# Minibinder mutations against bacterial UDP-N-acetylglucosamine 2-epimerase

Target, the non-hydrolyzing UDP-N-acetylglucosamine 2-epimerase: MKVLLVAGARPNFPKIAPIAAALRRSPDLFAPPVVVHTGQHYDYQLSEIFFEELELGPPQYHLQARADAGPVRQLADIMDKFDPVLVDEEPDLVLVVGDVSSTVACSLSAATRQIPVGHVEAGLRSGDRTMPEEINRVAVDAVADMLFTHCAEADQHLQAEQVPSRCIFRIGNVMIDTLRQFLPKAQASDALARHGVTAGEFGLVTLHRPSNVDDAQTLDGILSALLEIAAQIELVFPVHPRTRQRLDSFGFTQKLASAPGVTLCNPLGYIDMLALQAAARVVLVDSGGIQEETTALGVPCMTLRPNTERRVTIDEGTNTLVGTTPADIVTTATDILEHGGKAGRIPELWDGKASDRLVDVLRNGIVRR

Starting binder: MDEFRRRIDELARRHRDRNDEEGAREMLQLAVQFIMEVAKSDDDNDIDLYREILELAREARLMIRRR

In silico complex, binder last:
Amino acid sequence: MKVLLVAGARPNFPKIAPIAAALRRSPDLFAPPVVVHTGQHYDYQLSEIFFEELELGPPQYHLQARADAGPVRQLADIMDKFDPVLVDEEPDLVLVVGDVSSTVACSLSAATRQIPVGHVEAGLRSGDRTMPEEINRVAVDAVADMLFTHCAEADQHLQAEQVPSRCIFRIGNVMIDTLRQFLPKAQASDALARHGVTAGEFGLVTLHRPSNVDDAQTLDGILSALLEIAAQIELVFPVHPRTRQRLDSFGFTQKLASAPGVTLCNPLGYIDMLALQAAARVVLVDSGGIQEETTALGVPCMTLRPNTERRVTIDEGTNTLVGTTPADIVTTATDILEHGGKAGRIPELWDGKASDRLVDVLRNGIVRR
Amino acid sequence: MDEFRRRIDELARRHRDRNDEEGAREMLQLAVQFIMEVAKSDDDNDIDLYREILELAREARLMIRRR
Repeated sequence: MKVLLVAGARPNFPKIAPIAAALRRSPDLFAPPVVVHTGQHYDYQLSEIFFEELELGPPQYHLQARADAGPVRQLADIMDKFDPVLVDEEPDLVLVVGDVSSTVACSLSAATRQIPVGHVEAGLRSGDRTMPEEINRVAVDAVADMLFTHCAEADQHLQAEQVPSRCIFRIGNVMIDTLRQFLPKAQASDALARHGVTAGEFGLVTLHRPSNVDDAQTLDGILSALLEIAAQIELVFPVHPRTRQRLDSFGFTQKLASAPGVTLCNPLGYIDMLALQAAARVVLVDSGGIQEETTALGVPCMTLRPNTERRVTIDEGTNTLVGTTPADIVTTATDILEHGGKAGRIPELWDGKASDRLVDVLRNGIVRR
Repeated sequence: MDEFRRRIDELARRHRDRNDEEGAREMLQLAVQFIMEVAKSDDDNDIDLYREILELAREARLMIRRR
């Protein structure tokens, strides 16, 4: 069986790496997996660090799709560049992950050629149809033949959307496979010393969502809250390239860079980010993946969004949905620093074996929808 | 543009109550053709059009019945 793995953005790599490793462990049934990097502009330079650290190896294809176009043009560009790969490789299955433009584009291309599609991280819903990611994952879940879910809520969403139960496979969370594999290496590293922090005595911050960083008033409000928190605990802030550009263009960079208790740094590789997450007193983010990683680590997480598609991390985990109101951010952080965060627990099947369960499903054959 | 939208709407209506793999494949092919035609136009970045195109692909797959 030849499996084609699609990765379009940095959040995809911790999800495909354990799957690729699991397929390679069964060479009697699976050809070496073909990894396709669509090369979305913002993530390309950061992704090379992840290929090495995650032991994924270099991708067999780099599509270098453009990210400076509108959503329809971006979709068309990816599909044009991906279609020759399908012709050349003739895969038995295309596996896509998450909810980015390449997830949709590659699913449509494969489906049009009657190639089976598997969707990993299927069934997530924020309820906000104004978000491109929500539009994308609803479409991919309708197009996919095999849907691999991480929790019961995801299964319920798919069933309510008329996905046949025979197509839904609850495997758990493949990103936690990667976390458990590399946590010992991260904890043995000198990452805390290199960043000048002590375990339990710093907060970790990441921001990258357009809704948080593209509007000057919103970003300034979040930064003002971070400066108040920095008076209580040292903050380490790896700055995403999009966020760096916005800080510069709005004139906020010097205020943040000169603030006591705030350390800005370049984007981190997987190992350093994992080390800092595992040792942080609290993590403040607007991403989806870190909500799940911090839950698995038992680390308090503040999600700076009005909604999330990761409700299991709130209901069972260590995540608090805070929004972007500066006063709420400060109040929530202060409460966590004074009383400790939510204890939480590790969700069912988030045990480091999700990719093995995915491969076991594939051993039983490809399901067509 | 309006002609493609009409063709998509008409095809969706004709196949809505059918569990027909060939009809669903035709709808997916029309959705891809529409993506490619919109990508050639000077009108771009229409998130509502993006949503509408992807809804057609969703409807096509929901029409398919497995035998």

All structures and outcomes here were computed from predicted complexes, and none was measured in an experiment.

## Design 1: V to K at position 32, I to M at 35, Y to E at 50, R to K at 61

These four binder mutations gave a large predicted loss against the starting design, which remained the running best. No reliable pose emerged. Binder V32 and I35, in helix 2, had rested on target M79 and L75/A76, respectively. Binder Y50, in helix 3, had covered target P71, V72, L75 and I135 and hydrogen-bonded to N136. Placing charges against this nonpolar surface was probably costly, though no mutation was isolated.

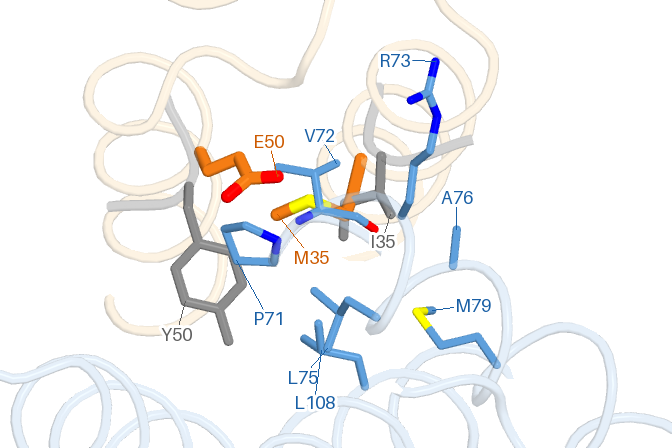
Y to E at position 50 and I to M at 35, overlaid on the earlier pose near target V72, L75 and M79, with old side chains gray, new ones orange and target residues blue. Dashes in these pictures mark polar contacts in a single prediction; the text goes by what most predictions agree on, which may be fewer bonds.

## Design 2: S to Y at position 41

This loop mutation left predicted binding about the same and was not kept. Binder S41 had hydrogen-bonded to target R73 through its own backbone, whereas tyrosine only grazed R73. A new contact between binder L28 and target T112 may have compensated.

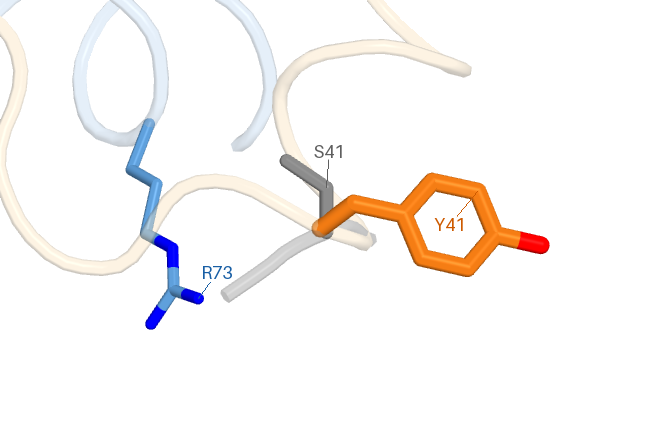
S to Y at position 41, beside target R73.

## Design 3: I to F at position 35, R to N at 58

The pair was predicted to destabilize the complex severely, leaving no dependable pose, and was dropped. Binder I35 had fitted against target L75 and A76, where a rigid ring may have been too bulky. Asparagine may also have been too short to replace binder R58 against target V138 and A142.

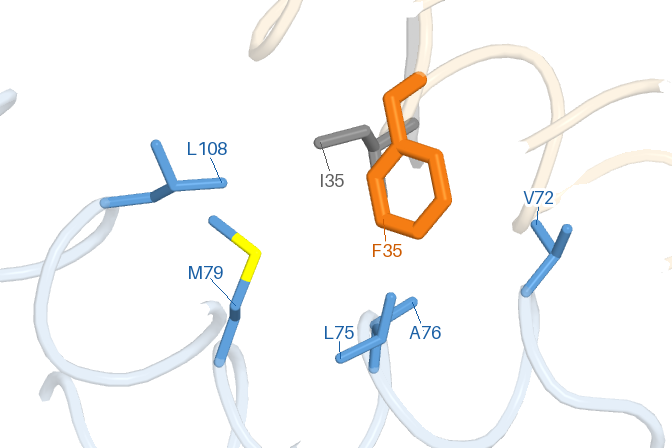
I to F at position 35, near target L75, A76 and M79.

## Design 4: D to Q at position 42, I to W at 64

The prediction was essentially unchanged, so the running best stood. In the binder's loop, D42 had only brushed target R73, while Q42 made a backbone hydrogen bond to it without evident benefit. Neither residue at binder position 64 touched the target consistently.

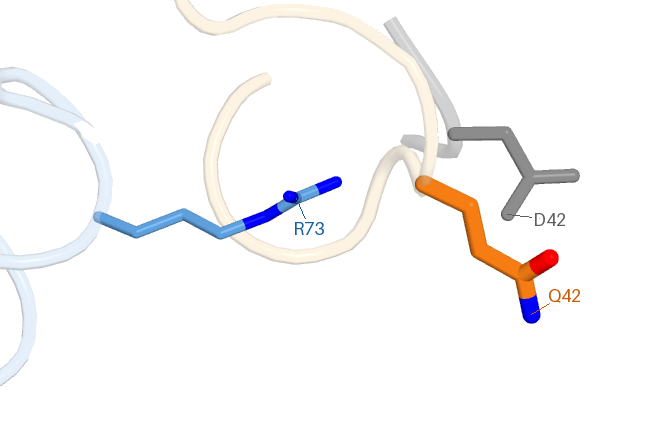
D to Q at position 42, beside target R73.

## Design 5: D to W at position 44, Y to T at 50

A predicted loss followed, and both mutations were discarded. Tryptophan gave up the salt bridge from binder D44 to target R73, although binder D42 formed one instead. Threonine hardly reached target P71, V72 and L75, and lacked tyrosine's hydrogen bond to N136. Binder S41 and I53 also lost their contacts with target R73 and V72, suggesting a general loosening here.

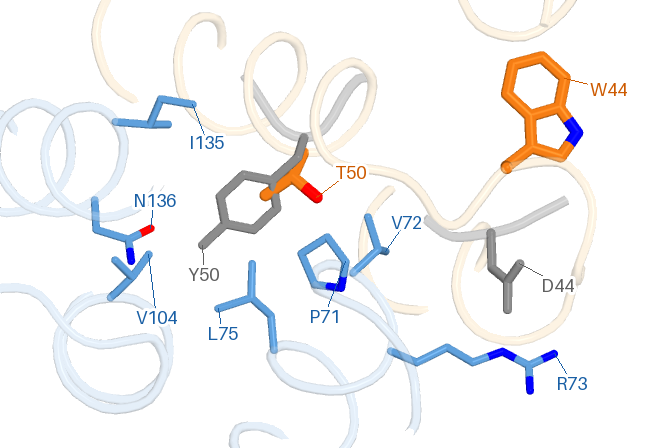
Y to T at position 50 and D to W at 44, with target V72, R73, L75 and N136.

## Design 6: Y to F at position 50, R to F at 51, L to F at 54, L to I at 62

These helix 3 mutations produced a large predicted loss, with no trustworthy pose, and were set aside. They removed the hydroxyl of binder Y50 and the side chain of R51, which had hydrogen-bonded to the backbone of target R129. They also enlarged binder L54, which had nestled among target V104, I135 and A139. Either lost polar contacts or crowding could have been responsible.

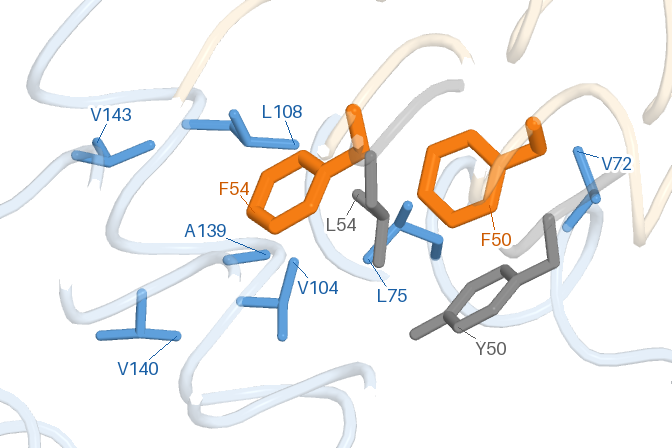
Y to F at position 50 and L to F at 54, overlaid on the earlier pose near target L75, V104 and A139.

## Design 7: Q to T at position 29, Y to F at 50

This pair was predicted to destabilize the complex greatly and was not retained. The binder could not be placed reliably. Its Q29 had only skimmed target T112, so suspicion fell on position 50, where phenylalanine kept the ring but could not hydrogen-bond to target N136.

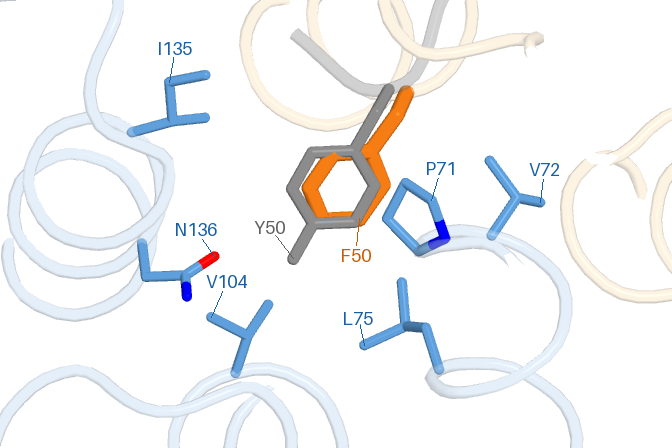
Y to F at position 50, near target P71, V72 and N136.

## Design 8: Y to F at position 50, R to Y at 58

The result was a large predicted loss without a settled pose, and the starting design stayed the running best. Tyrosine replaced the flexible binder R58 beside target V138 and A142. Every design with binder F50 had fared badly, suggesting that the hydroxyl mattered, but that mutation was never tested alone. Design 5 had also kept a pose without the bond to target N136, so its absence was not a full explanation.

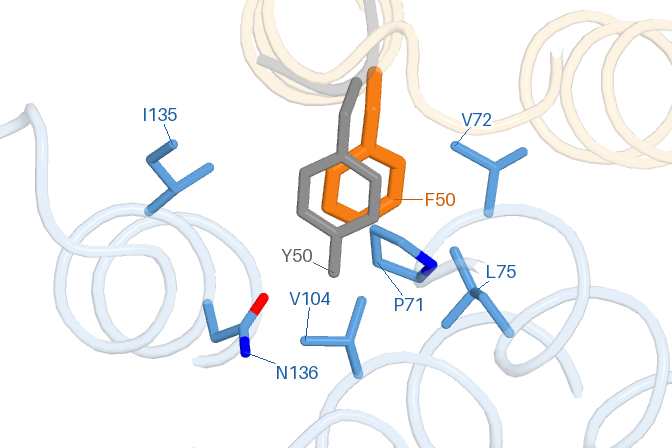
Y to F at position 50, with target L75, I135 and N136.

## Design 9: L to Q at position 54

This single mutation caused a large predicted loss and was rejected. Binder L54 had sat against the nonpolar target residues V104, I135 and A139, and with glutamine no credible pose remained. Burying a polar amide there probably cost hydrogen bonds to water that these side chains could not replace.

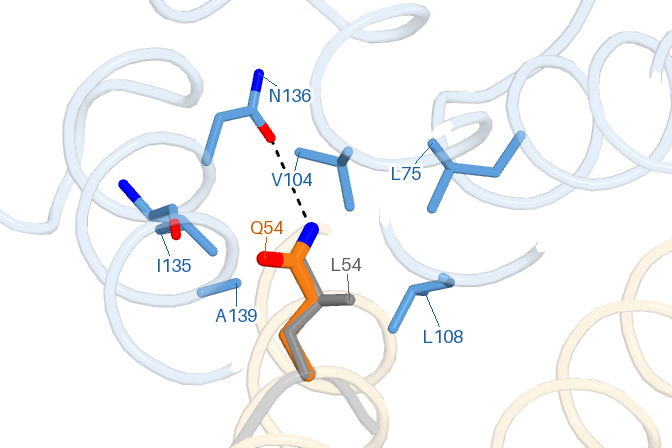
L to Q at position 54, among target V104, I135 and A139.

## Design 10: M to L at position 36, L to F at 62

Together these were predicted to destabilize the complex, and neither was kept. Binder M36 had spanned target A76 and D80, but the shorter leucine reached only A76. New contacts from binder F62 to target Q162 and from binder I35 to target M79 evidently did not compensate.

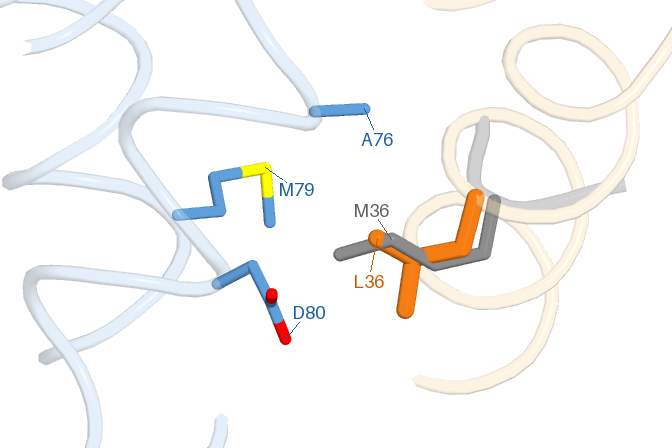
M to L at position 36, near target A76, M79 and D80.

## Design 11: A to R at position 24, N to D at 45

The two mutations gave a predicted gain, and this design became the running best. Binder N45 had touched only target G70. Aspartate lay along target G70 to R73, hydrogen-bonded to the backbone of V72 and R73, and formed a salt bridge with R73. A carboxylate suits the exposed backbone NH groups at the start of a helix. Binder L49 also met target V72. Since binder position 24 made no steady contact before or after, D45 was the likelier cause.

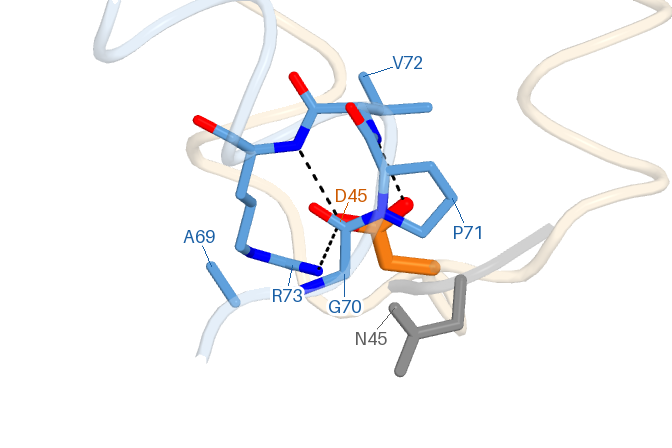
N to D at position 45, beside target G70, P71, V72 and R73.

## Design 12: M to I at position 36, L to F at 54

Predicted binding stayed level with design 11, which remained the running best. Binder F54 kept leucine's contacts and added target L75 and L108, so this hydrophobic site could accept a ring. However, binder I36 lost methionine's hold on target A76 and M79, while binder V32 and R58 left target T112 and A142. The effects may have cancelled.

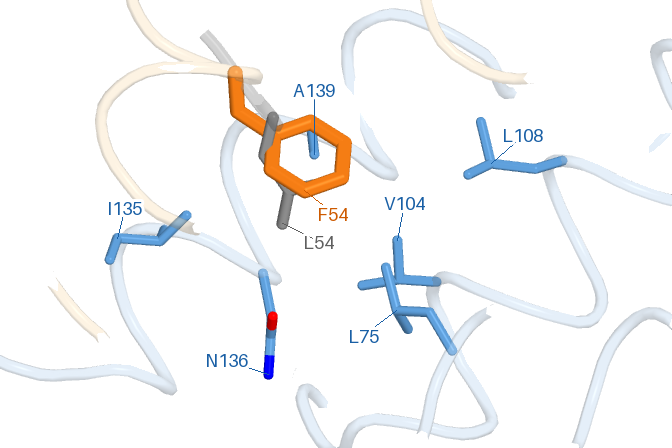
L to F at position 54, among target L75, V104, L108, I135 and A139.

## Design 13: D to K at position 20, I to D at 47, R to F at 61, R to E at 65

This set was predicted to stabilize the complex, and all four mutations entered the running best. Binder R61 had hydrogen-bonded to the backbone of target V143 but sat near the like-charged R369. Phenylalanine still leaned on V143 without that charge, and binder E65 made a new salt bridge with target R369.

Better charge matching plausibly helped, although no mutation was isolated and binder R24 now approached target R369. Binder K20 made no lasting contact, and D47 gave up isoleucine's contact with target P132.

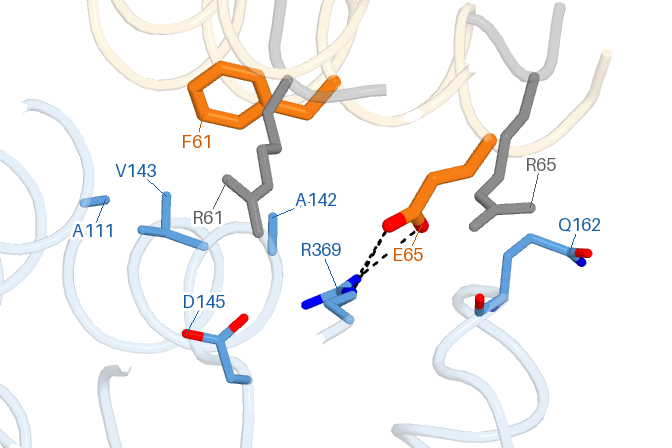
R to F at position 61 and R to E at 65, near target V143 and R369.

## Design 14: A to S at position 39

The mutation was neutral in the prediction and was not carried forward. Like alanine, binder S39 lay against target R73 and hydrogen-bonded to it through the binder's backbone, an interaction that needed no hydroxyl.

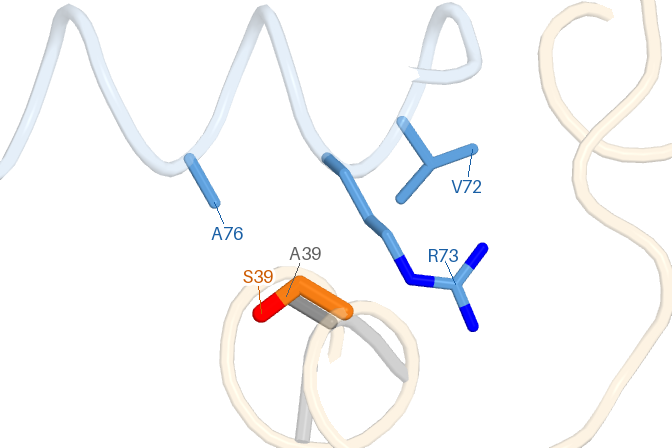
A to S at position 39, near target V72, R73 and A76.

## Design 15: I to M at position 35, L to F at 54

A large predicted loss, with no convincing pose, left design 13 as the running best. Binder I35 had contacted target L75, A76 and M79, and binder L54 had contacted target V104 and I135. Because F54 was tolerated in design 12, losing isoleucine's branched shape was the likelier problem, though the two substitutions may have crowded each other.

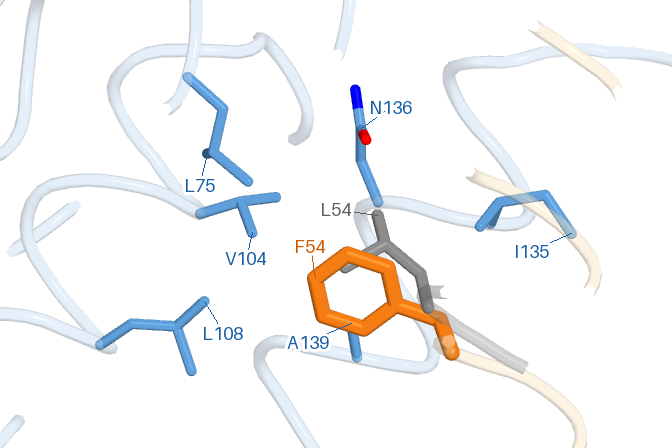
L to F at position 54, near target L75, V104 and I135.

## Design 16: L to A at position 28

This helix 2 mutation alone brought a large predicted gain and became the running best. Binder L28 had touched target A111, whereas alanine met both A111 and T112. Binder R25 gained contact with target T112, binder Q29 hydrogen-bonded to that residue's backbone, and binder E21 formed a salt bridge with target R368. The smaller side chain probably let the helix settle closer.

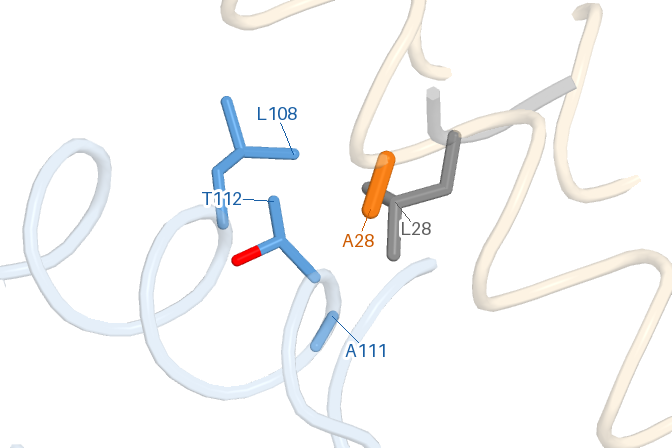
L to A at position 28, near target L108, A111 and T112.

## The final design and what the predictions favor

Design 16 was the best overall, with a confidently modelled interface and a large predicted gain over the start. It combined the mutations of designs 11, 13 and 16.

Final binder: MDEFRRRIDELARRHRDRNKEEGRREMAQLAVQFIMEVAKSDDDDDDDLYREILELAREAFLMIERR

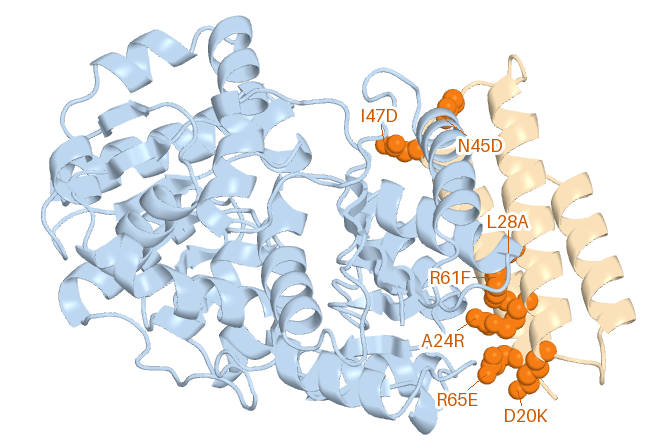
The whole final complex, with the target pale blue, the binder pale orange and side chains that differ from the start as orange spheres.

The predictions favored a hydrophobic core: binder V32, I35 and M36 over target L75, A76 and M79, binder Y50 against target V72 and N136, and binder L54 against target V104 and I135. Around it, they favored a small residue at binder position 28, facing target A111 and T112. On the evidence of combined mutations, they also favored acids at binder positions 45 and 65, facing target R73 and R369, and a nonpolar ring at binder position 61, against target V143.

The predictions argued against a polar residue at binder position 54 and leucine's bulk at 28. Every design that replaced binder I35, Y50 or R58 also suffered a predicted loss, always alongside other mutations, so these residues appeared safest left in place.